# Designing a minibinder against a bacterial pentapeptide repeat-containing protein

The target is a pentapeptide repeat-containing protein from bacteria.

Target sequence: MVPYGRNLSTNCSGIELIEEDLSYTNLEEFDLSKANLQKTDLSYANLRGADLSEASLQGANLRGADLTGAYLNRTNLQGADLDGAALEYVDLSTSIYNEETIWTKGFSPNDDTGLEESFGNILD

Starting binder sequence: MEEITIATDIIEVDGKEYLITAIFDKDNLKEVYVELDGKEVKIDNLRKLNFSSKKDKSMLILKLIIFLKKHGEIIFK

All structures and changes in binding described here are computed predictions, not laboratory observations.

## The binder's helix and strands

How does I65L, in the binder's helix, compare with the starting design?

Prediction: The calculation rates the two about equally, so the start remains the running best. Ile65 rests against the target's Thr25 and Phe30, whereas leucine keeps only Thr25. Binder Lys69 also loses its salt bridge to target Asp21, yet these losses carry no clear cost.

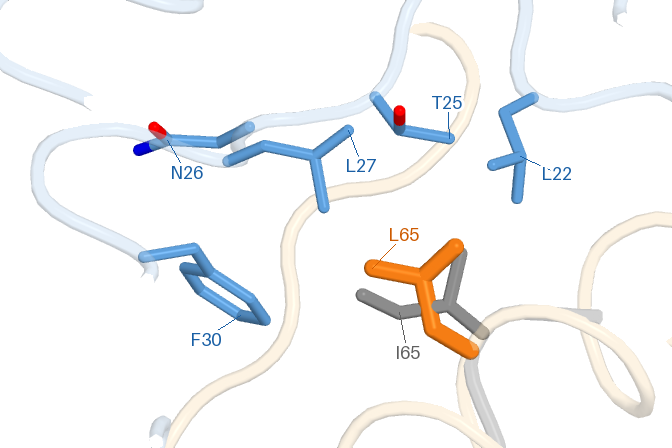
I65L near target Thr25 and Phe30, with the old side chain in gray, the new one in orange and the target's residues in blue. These views use one predicted model apiece and draw its polar contacts as dashes; some don't hold up in repeat predictions, and the text doesn't count them.

What comes of T8S+M59Y, which edits the first strand and the helix?

Prediction: This mutant is favored and becomes the running best. Tyr59 keeps methionine's packing against target Cys12 and Ile15 and adds hydrogen bonds to the backbone of target Ser13 and Ile15. The backbone hydrogen bond from binder position 8 moves from target Asn7 to Arg6. A ring tipped with a hydroxyl plausibly suits this loop, though neither edit is tested alone.

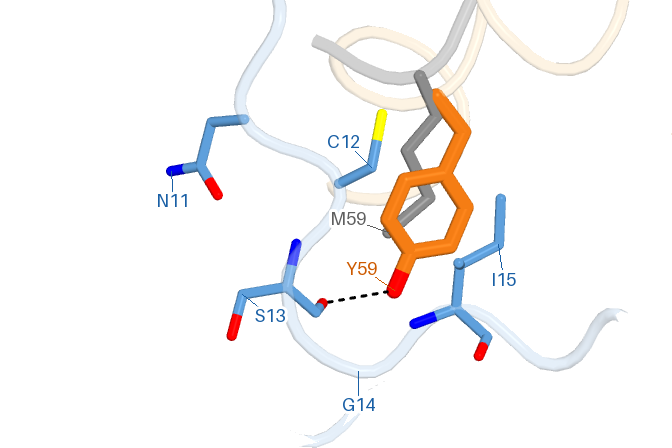
M59Y beside the target loop from Asn11 to Ile15.

What does D9E, a longer acidic side chain on the first strand, do?

Prediction: The calculation disfavors it, and Asp9 stays. Either residue lies against target Leu8, but the mutant loses hydrogen bonds from binder Ser8, Ser58 and Tyr59 to the backbone of target Arg6, Asn11 and Ile15, respectively. The extra length may disturb how the whole loop sits.

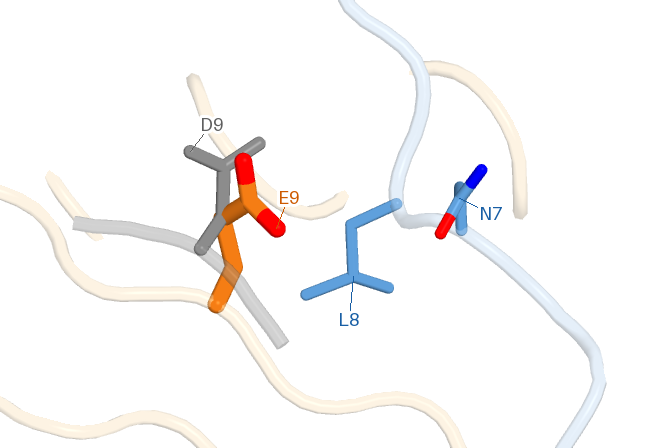
D9E with target Asn7 and Leu8.

How does F24Y fare on the second strand?

Prediction: It is disfavored, so Phe24 is kept. The phenylalanine contacts target Leu8, while the mutant cannot be placed reliably on the target. A hydroxyl may be unwelcome in this nonpolar spot, but there are no dependable new contacts to confirm that.

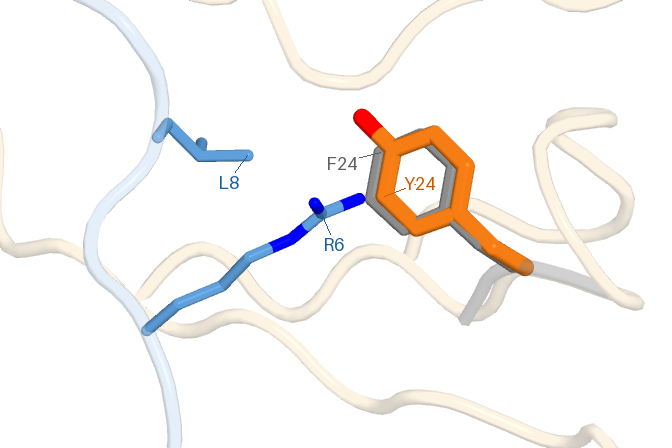
F24Y laid onto the earlier design's pose, near target Arg6 and Leu8.

Does V13I, on the first strand, make a difference?

Prediction: The edit is favored and carried forward. Val13 only grazes target Tyr24 and Thr25, whereas the larger isoleucine settles against Thr25. Its neighbors engage too: binder Glu12 gains a hydrogen bond to target Asn26, and binder Asp14 packs against Tyr24. The added carbon seems to tighten this end of the strand, although binder Ile61 loses touch with target Leu8.

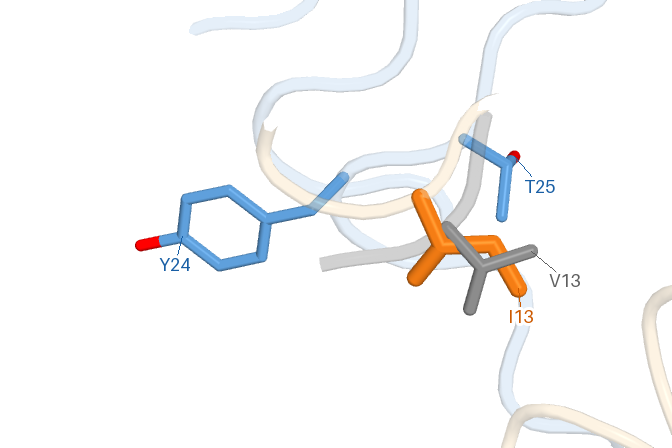
V13I next to target Tyr24 and Thr25.

## A binder loop

What happens with K48Y, which puts an aromatic ring in a loop?

Prediction: The calculation is essentially indifferent, and the running best keeps Lys48. Neither side chain makes lasting contact with the target, which probably explains why such different chemistry matters so little.

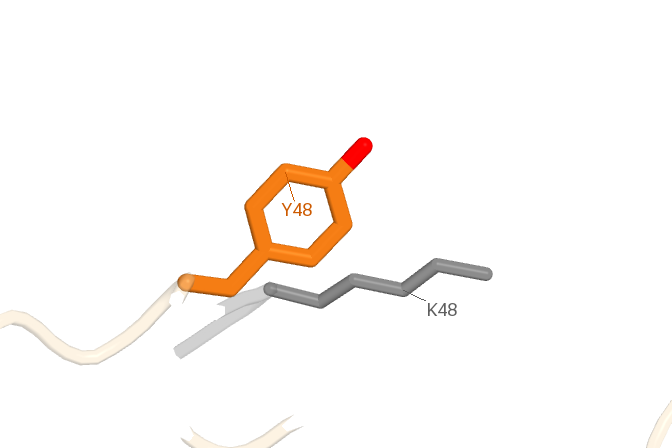
K48Y, with no target residue close enough to be drawn.

## Where the strands and helix meet the target's loops

How does I13M+K69S, spanning the first strand and the helix, compare?

Prediction: It is strongly disfavored, and neither edit is kept. In the running best, Ile13 and Lys69 both touch target Thr25, and Lys69 also forms a salt bridge with target Asp21 and hydrogen bonds with target Ser23. The mutant has no trustworthy bound arrangement. Serine lacks lysine's reach and charge, a likely cause, but methionine may share the blame.

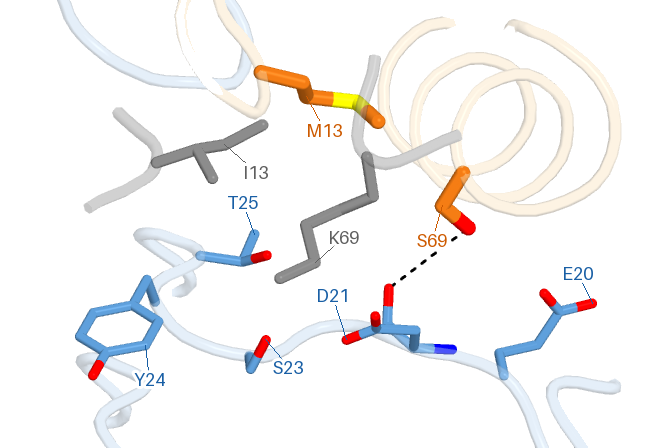
I13M+K69S with target Asp21, Ser23 and Thr25.

What is the effect of S8N on the first strand?

Prediction: The calculation favors it, and Asn8 joins the running best. Serine and asparagine make the same backbone hydrogen bond to target Asn7, so the local contacts do not explain the gain. Elsewhere, binder Ile61 regains its contact with target Leu8, which may contribute.

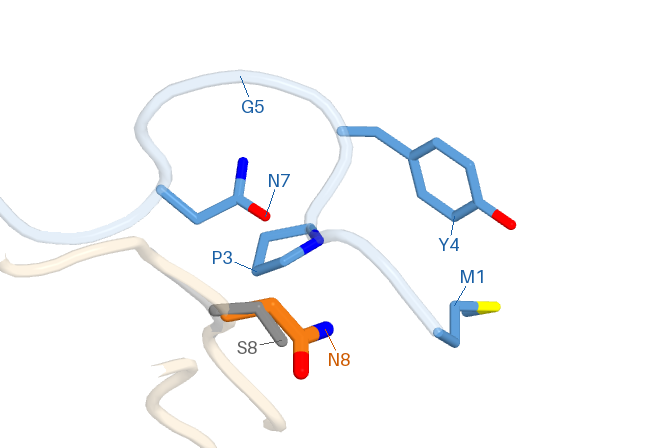
S8N near target Pro3, Tyr4, Gly5 and Asn7.

What follows from I10W+K70H, which places rings in the first strand and the helix?

Prediction: The pair is disfavored and dropped. Position 10 trades packing against target Pro3 for a backbone hydrogen bond to target Arg6. His70 only brushes target Glu20, where lysine forms a salt bridge, and binder Leu62 loses target Phe30. New packing appears elsewhere, but the lost charge pair may outweigh it; the two edits cannot be judged separately.

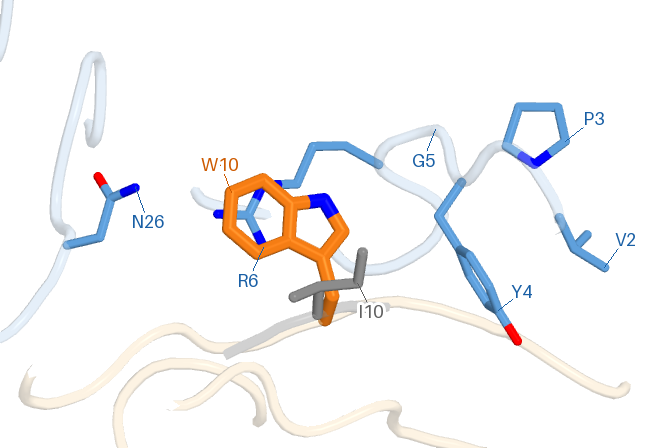
I10W with target Val2 through Arg6 and Asn26.

How does the helix take L62D?

Prediction: This mutant is heavily disfavored, and Leu62 stays. Leucine nestles among target Cys12, Ile15, Leu22 and Phe30, and with aspartate no reliable complex emerges. Burying a charge among nonpolar side chains probably costs it its surrounding water without offering a partner in return.

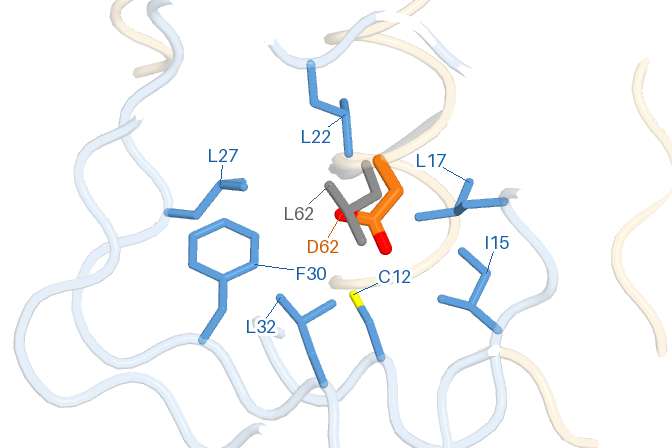
L62D laid onto the earlier design's pose, among target Cys12, Ile15, Leu22 and Phe30.

Where does E12I+Y59G, in the first strand and the helix, stand?

Prediction: The calculation disfavors it by a wide margin, leaving the running best unchanged. Ile12 holds the backbone pairing with target Asn26 but loses glutamate's additional hydrogen bond and packing there. Gly59 hardly reaches target Cys12 and Ile15 and lacks tyrosine's hydrogen bonds. Glycine also tends to destabilize helices, so either edit could do harm.

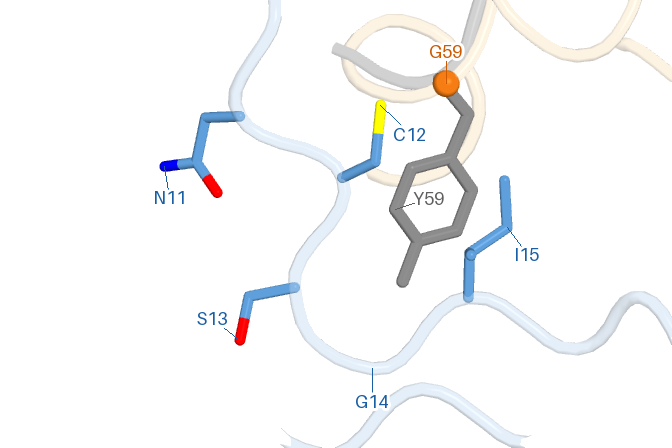
Y59G beside target Cys12, Ser13 and Ile15.

What does I10V, a smaller branched residue on the first strand, change?

Prediction: It is neither favored nor disfavored, so Ile10 remains. Packing against target Pro3 gives way to a backbone hydrogen bond with target Arg6, and binder Leu60 picks up target Leu8. The gains and the loss may roughly cancel.

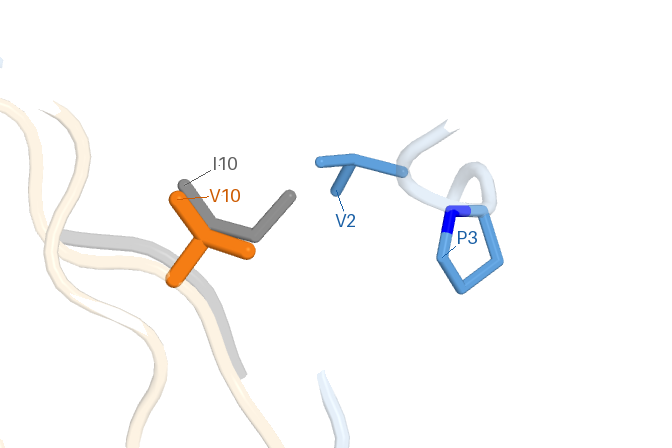
I10V near target Val2 and Pro3.

How does E12N+I20L fare, with edits on the first and second strands?

Prediction: This combination is strongly disfavored and set aside. Asn12 keeps only the backbone pairing with target Asn26. Leu20 meets target Leu8 more fully than isoleucine does, but binder Ile65 loses target Phe30 and binder Lys69 loses target Thr25. Asparagine may be too short to replace glutamate, though the effect of Leu20 is not separated out.

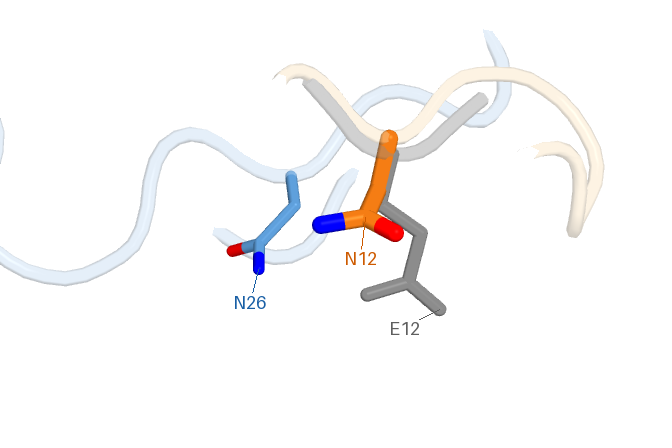
E12N with target Asn26.

What about E12L as a single edit?

Prediction: Leucine is disfavored, and Glu12 is retained. It preserves both the backbone pairing and the packing with target Asn26, but not the additional hydrogen bond. Every replacement tried at position 12 loses that bond, which suggests that glutamate's polar tip and reach are useful here.

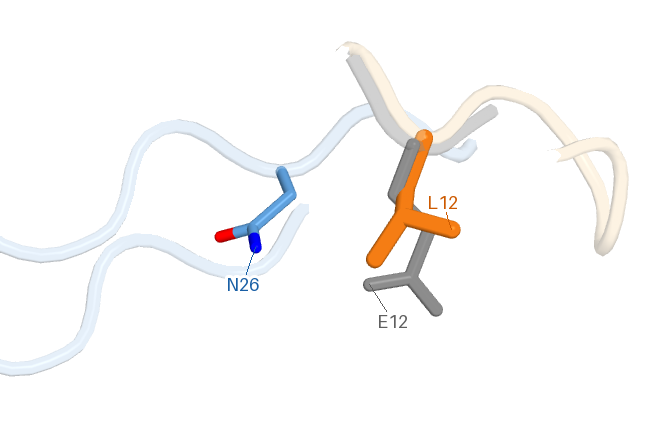
E12L beside target Asn26.

## The helix face opposite target Leu8 and Phe30

What happens when I61K brings a positive charge to the helix?

Prediction: The calculation favors this mutant, making it the running best. Lysine contacts target Leu8 and Phe30 as isoleucine does, presumably through its long hydrocarbon stem. Binder Leu62 gains target Leu17, and the first strand adjusts: Asn8 switches its backbone bond from target Asn7 to Arg6, while Asp9 gives up a salt bridge with Arg6 and packs against Asn7. The benefit may lie in this rearrangement, since position 61 gains no partner.

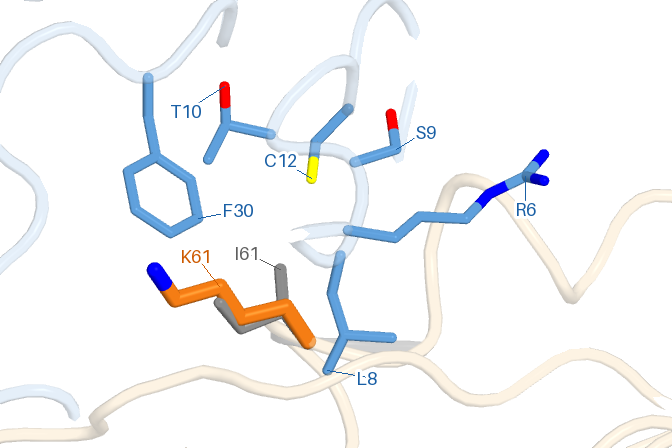
I61K among target Arg6, Leu8, Thr10 and Phe30.

How does an aromatic ring at the same site, K61F, compare?

Prediction: It is disfavored, so Lys61 stays. Phenylalanine keeps target Leu8 and Phe30 and adds target Ser9 and Thr10, while binder Ile20 also reaches Leu8. The contacts do not account for the result, a reminder that more packing need not improve predicted binding.

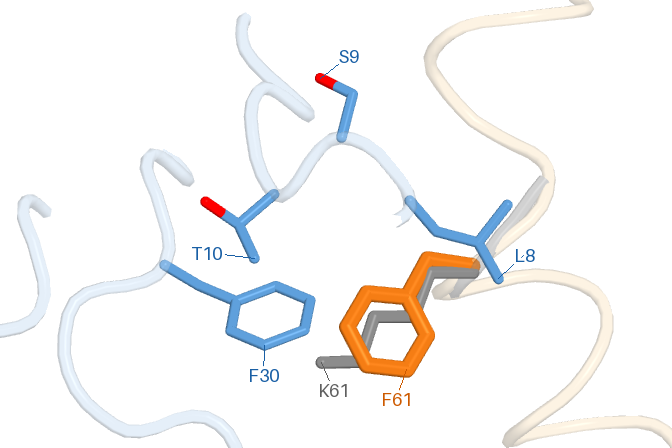
K61F with target Leu8, Ser9, Thr10 and Phe30.

And what does reversing the charge with K61E do?

Prediction: Glutamate is sharply disfavored and is not adopted. It touches target Leu8 but loses Phe30, and the binder sits differently on the target. Its negative charge and shorter nonpolar stem may both fit poorly where isoleucine, lysine and phenylalanine all reach Phe30.

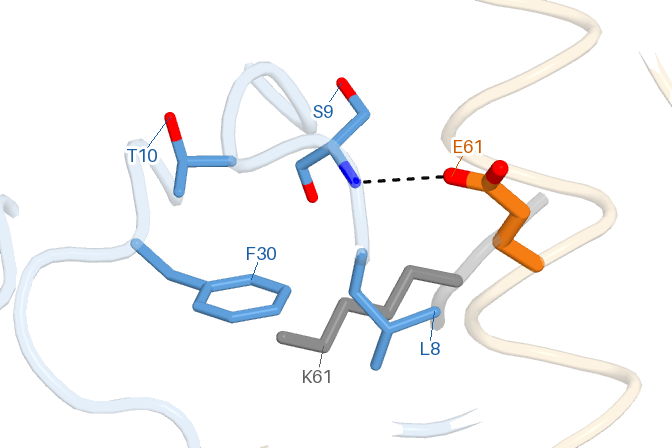
K61E near target Leu8, Ser9, Thr10 and Phe30.

What results from I65F, one turn along the helix?

Prediction: The calculation strongly disfavors it, and Ile65 remains. Phenylalanine keeps target Thr25 but loses Phe30. Leucine does the same with little effect, so the likelier cause lies on the binder's neighboring strand and loop, where Glu12 and Asp14 lose their backbone bonds to target Asn26 and Tyr24. The bulky ring may wedge those backbones apart.

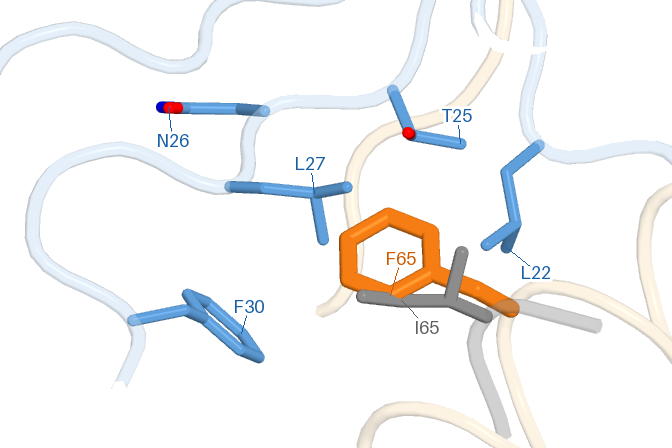
I65F among target Leu22, Thr25, Asn26 and Phe30.

How does the neutral, polar edit L62N fare in the helix?

Prediction: It is disfavored by a large margin, and leucine is kept. Leu62 now contacts target Cys12, Ile15, Leu17, Leu22 and Phe30, while the mutant finds no convincing placement. Since asparagine and aspartate both fare badly, the problem appears to be polarity in a hydrophobic patch, beyond charge alone.

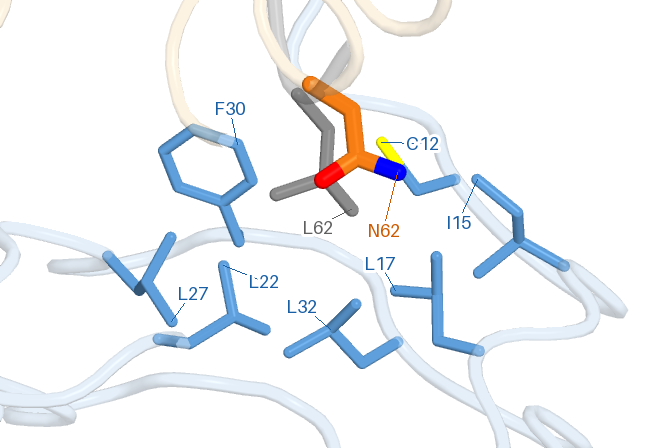
L62N laid onto the earlier design's pose, among target Cys12, Ile15, Leu17, Leu22 and Phe30.

## The whole interface

The best design overall is the I61K mutant, which carries T8N+V13I+M59Y+I61K relative to the start. The calculation favors it greatly over the starting design and models its interface with confidence.

Final binder sequence: MEEITIANDIIEIDGKEYLITAIFDKDNLKEVYVELDGKEVKIDNLRKLNFSSKKDKSYLKLKLIIFLKKHGEIIFK

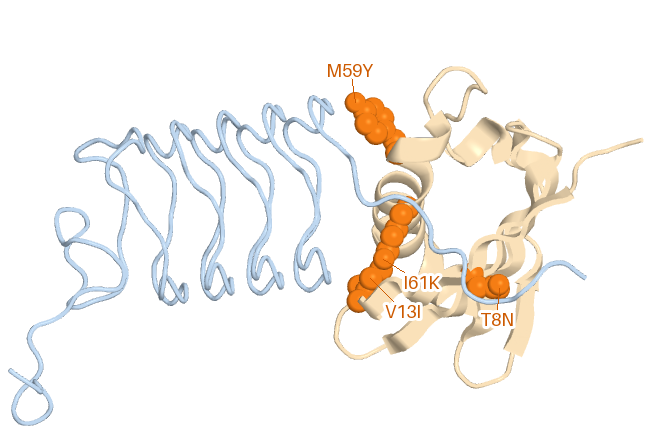
The final complex, with the target in pale blue, the binder in pale orange and side chains that differ from the start as orange spheres.

The predictions favor a binder whose helix presents a nonpolar center with polar groups at either end. Leu62 fills the target patch of Cys12, Ile15, Leu17, Leu22 and Phe30, and position 65 suits a medium aliphatic residue, isoleucine or leucine. Lysine is the preferred residue of those tried at 61, against target Leu8 and Phe30. At one end, Tyr59 combines packing with a hydrogen bond to the target's Ser13 backbone; at the other, Lys69 and Lys70 pair with target Asp21 and Glu20. The evidence for these three comes only from paired edits.

Along the first strand and the loop after it, the predictions favor backbone pairing from Asn8, Glu12 and Asp14 to target Arg6, Asn26 and Tyr24. They also favor the shorter acid at binder position 9, glutamate's extra hydrogen bond at 12 and isoleucine at 13. The binder changes to avoid are a polar residue at 62, an acid at 61, phenylalanine at 61 or 65, and a hydroxyl added to Phe24.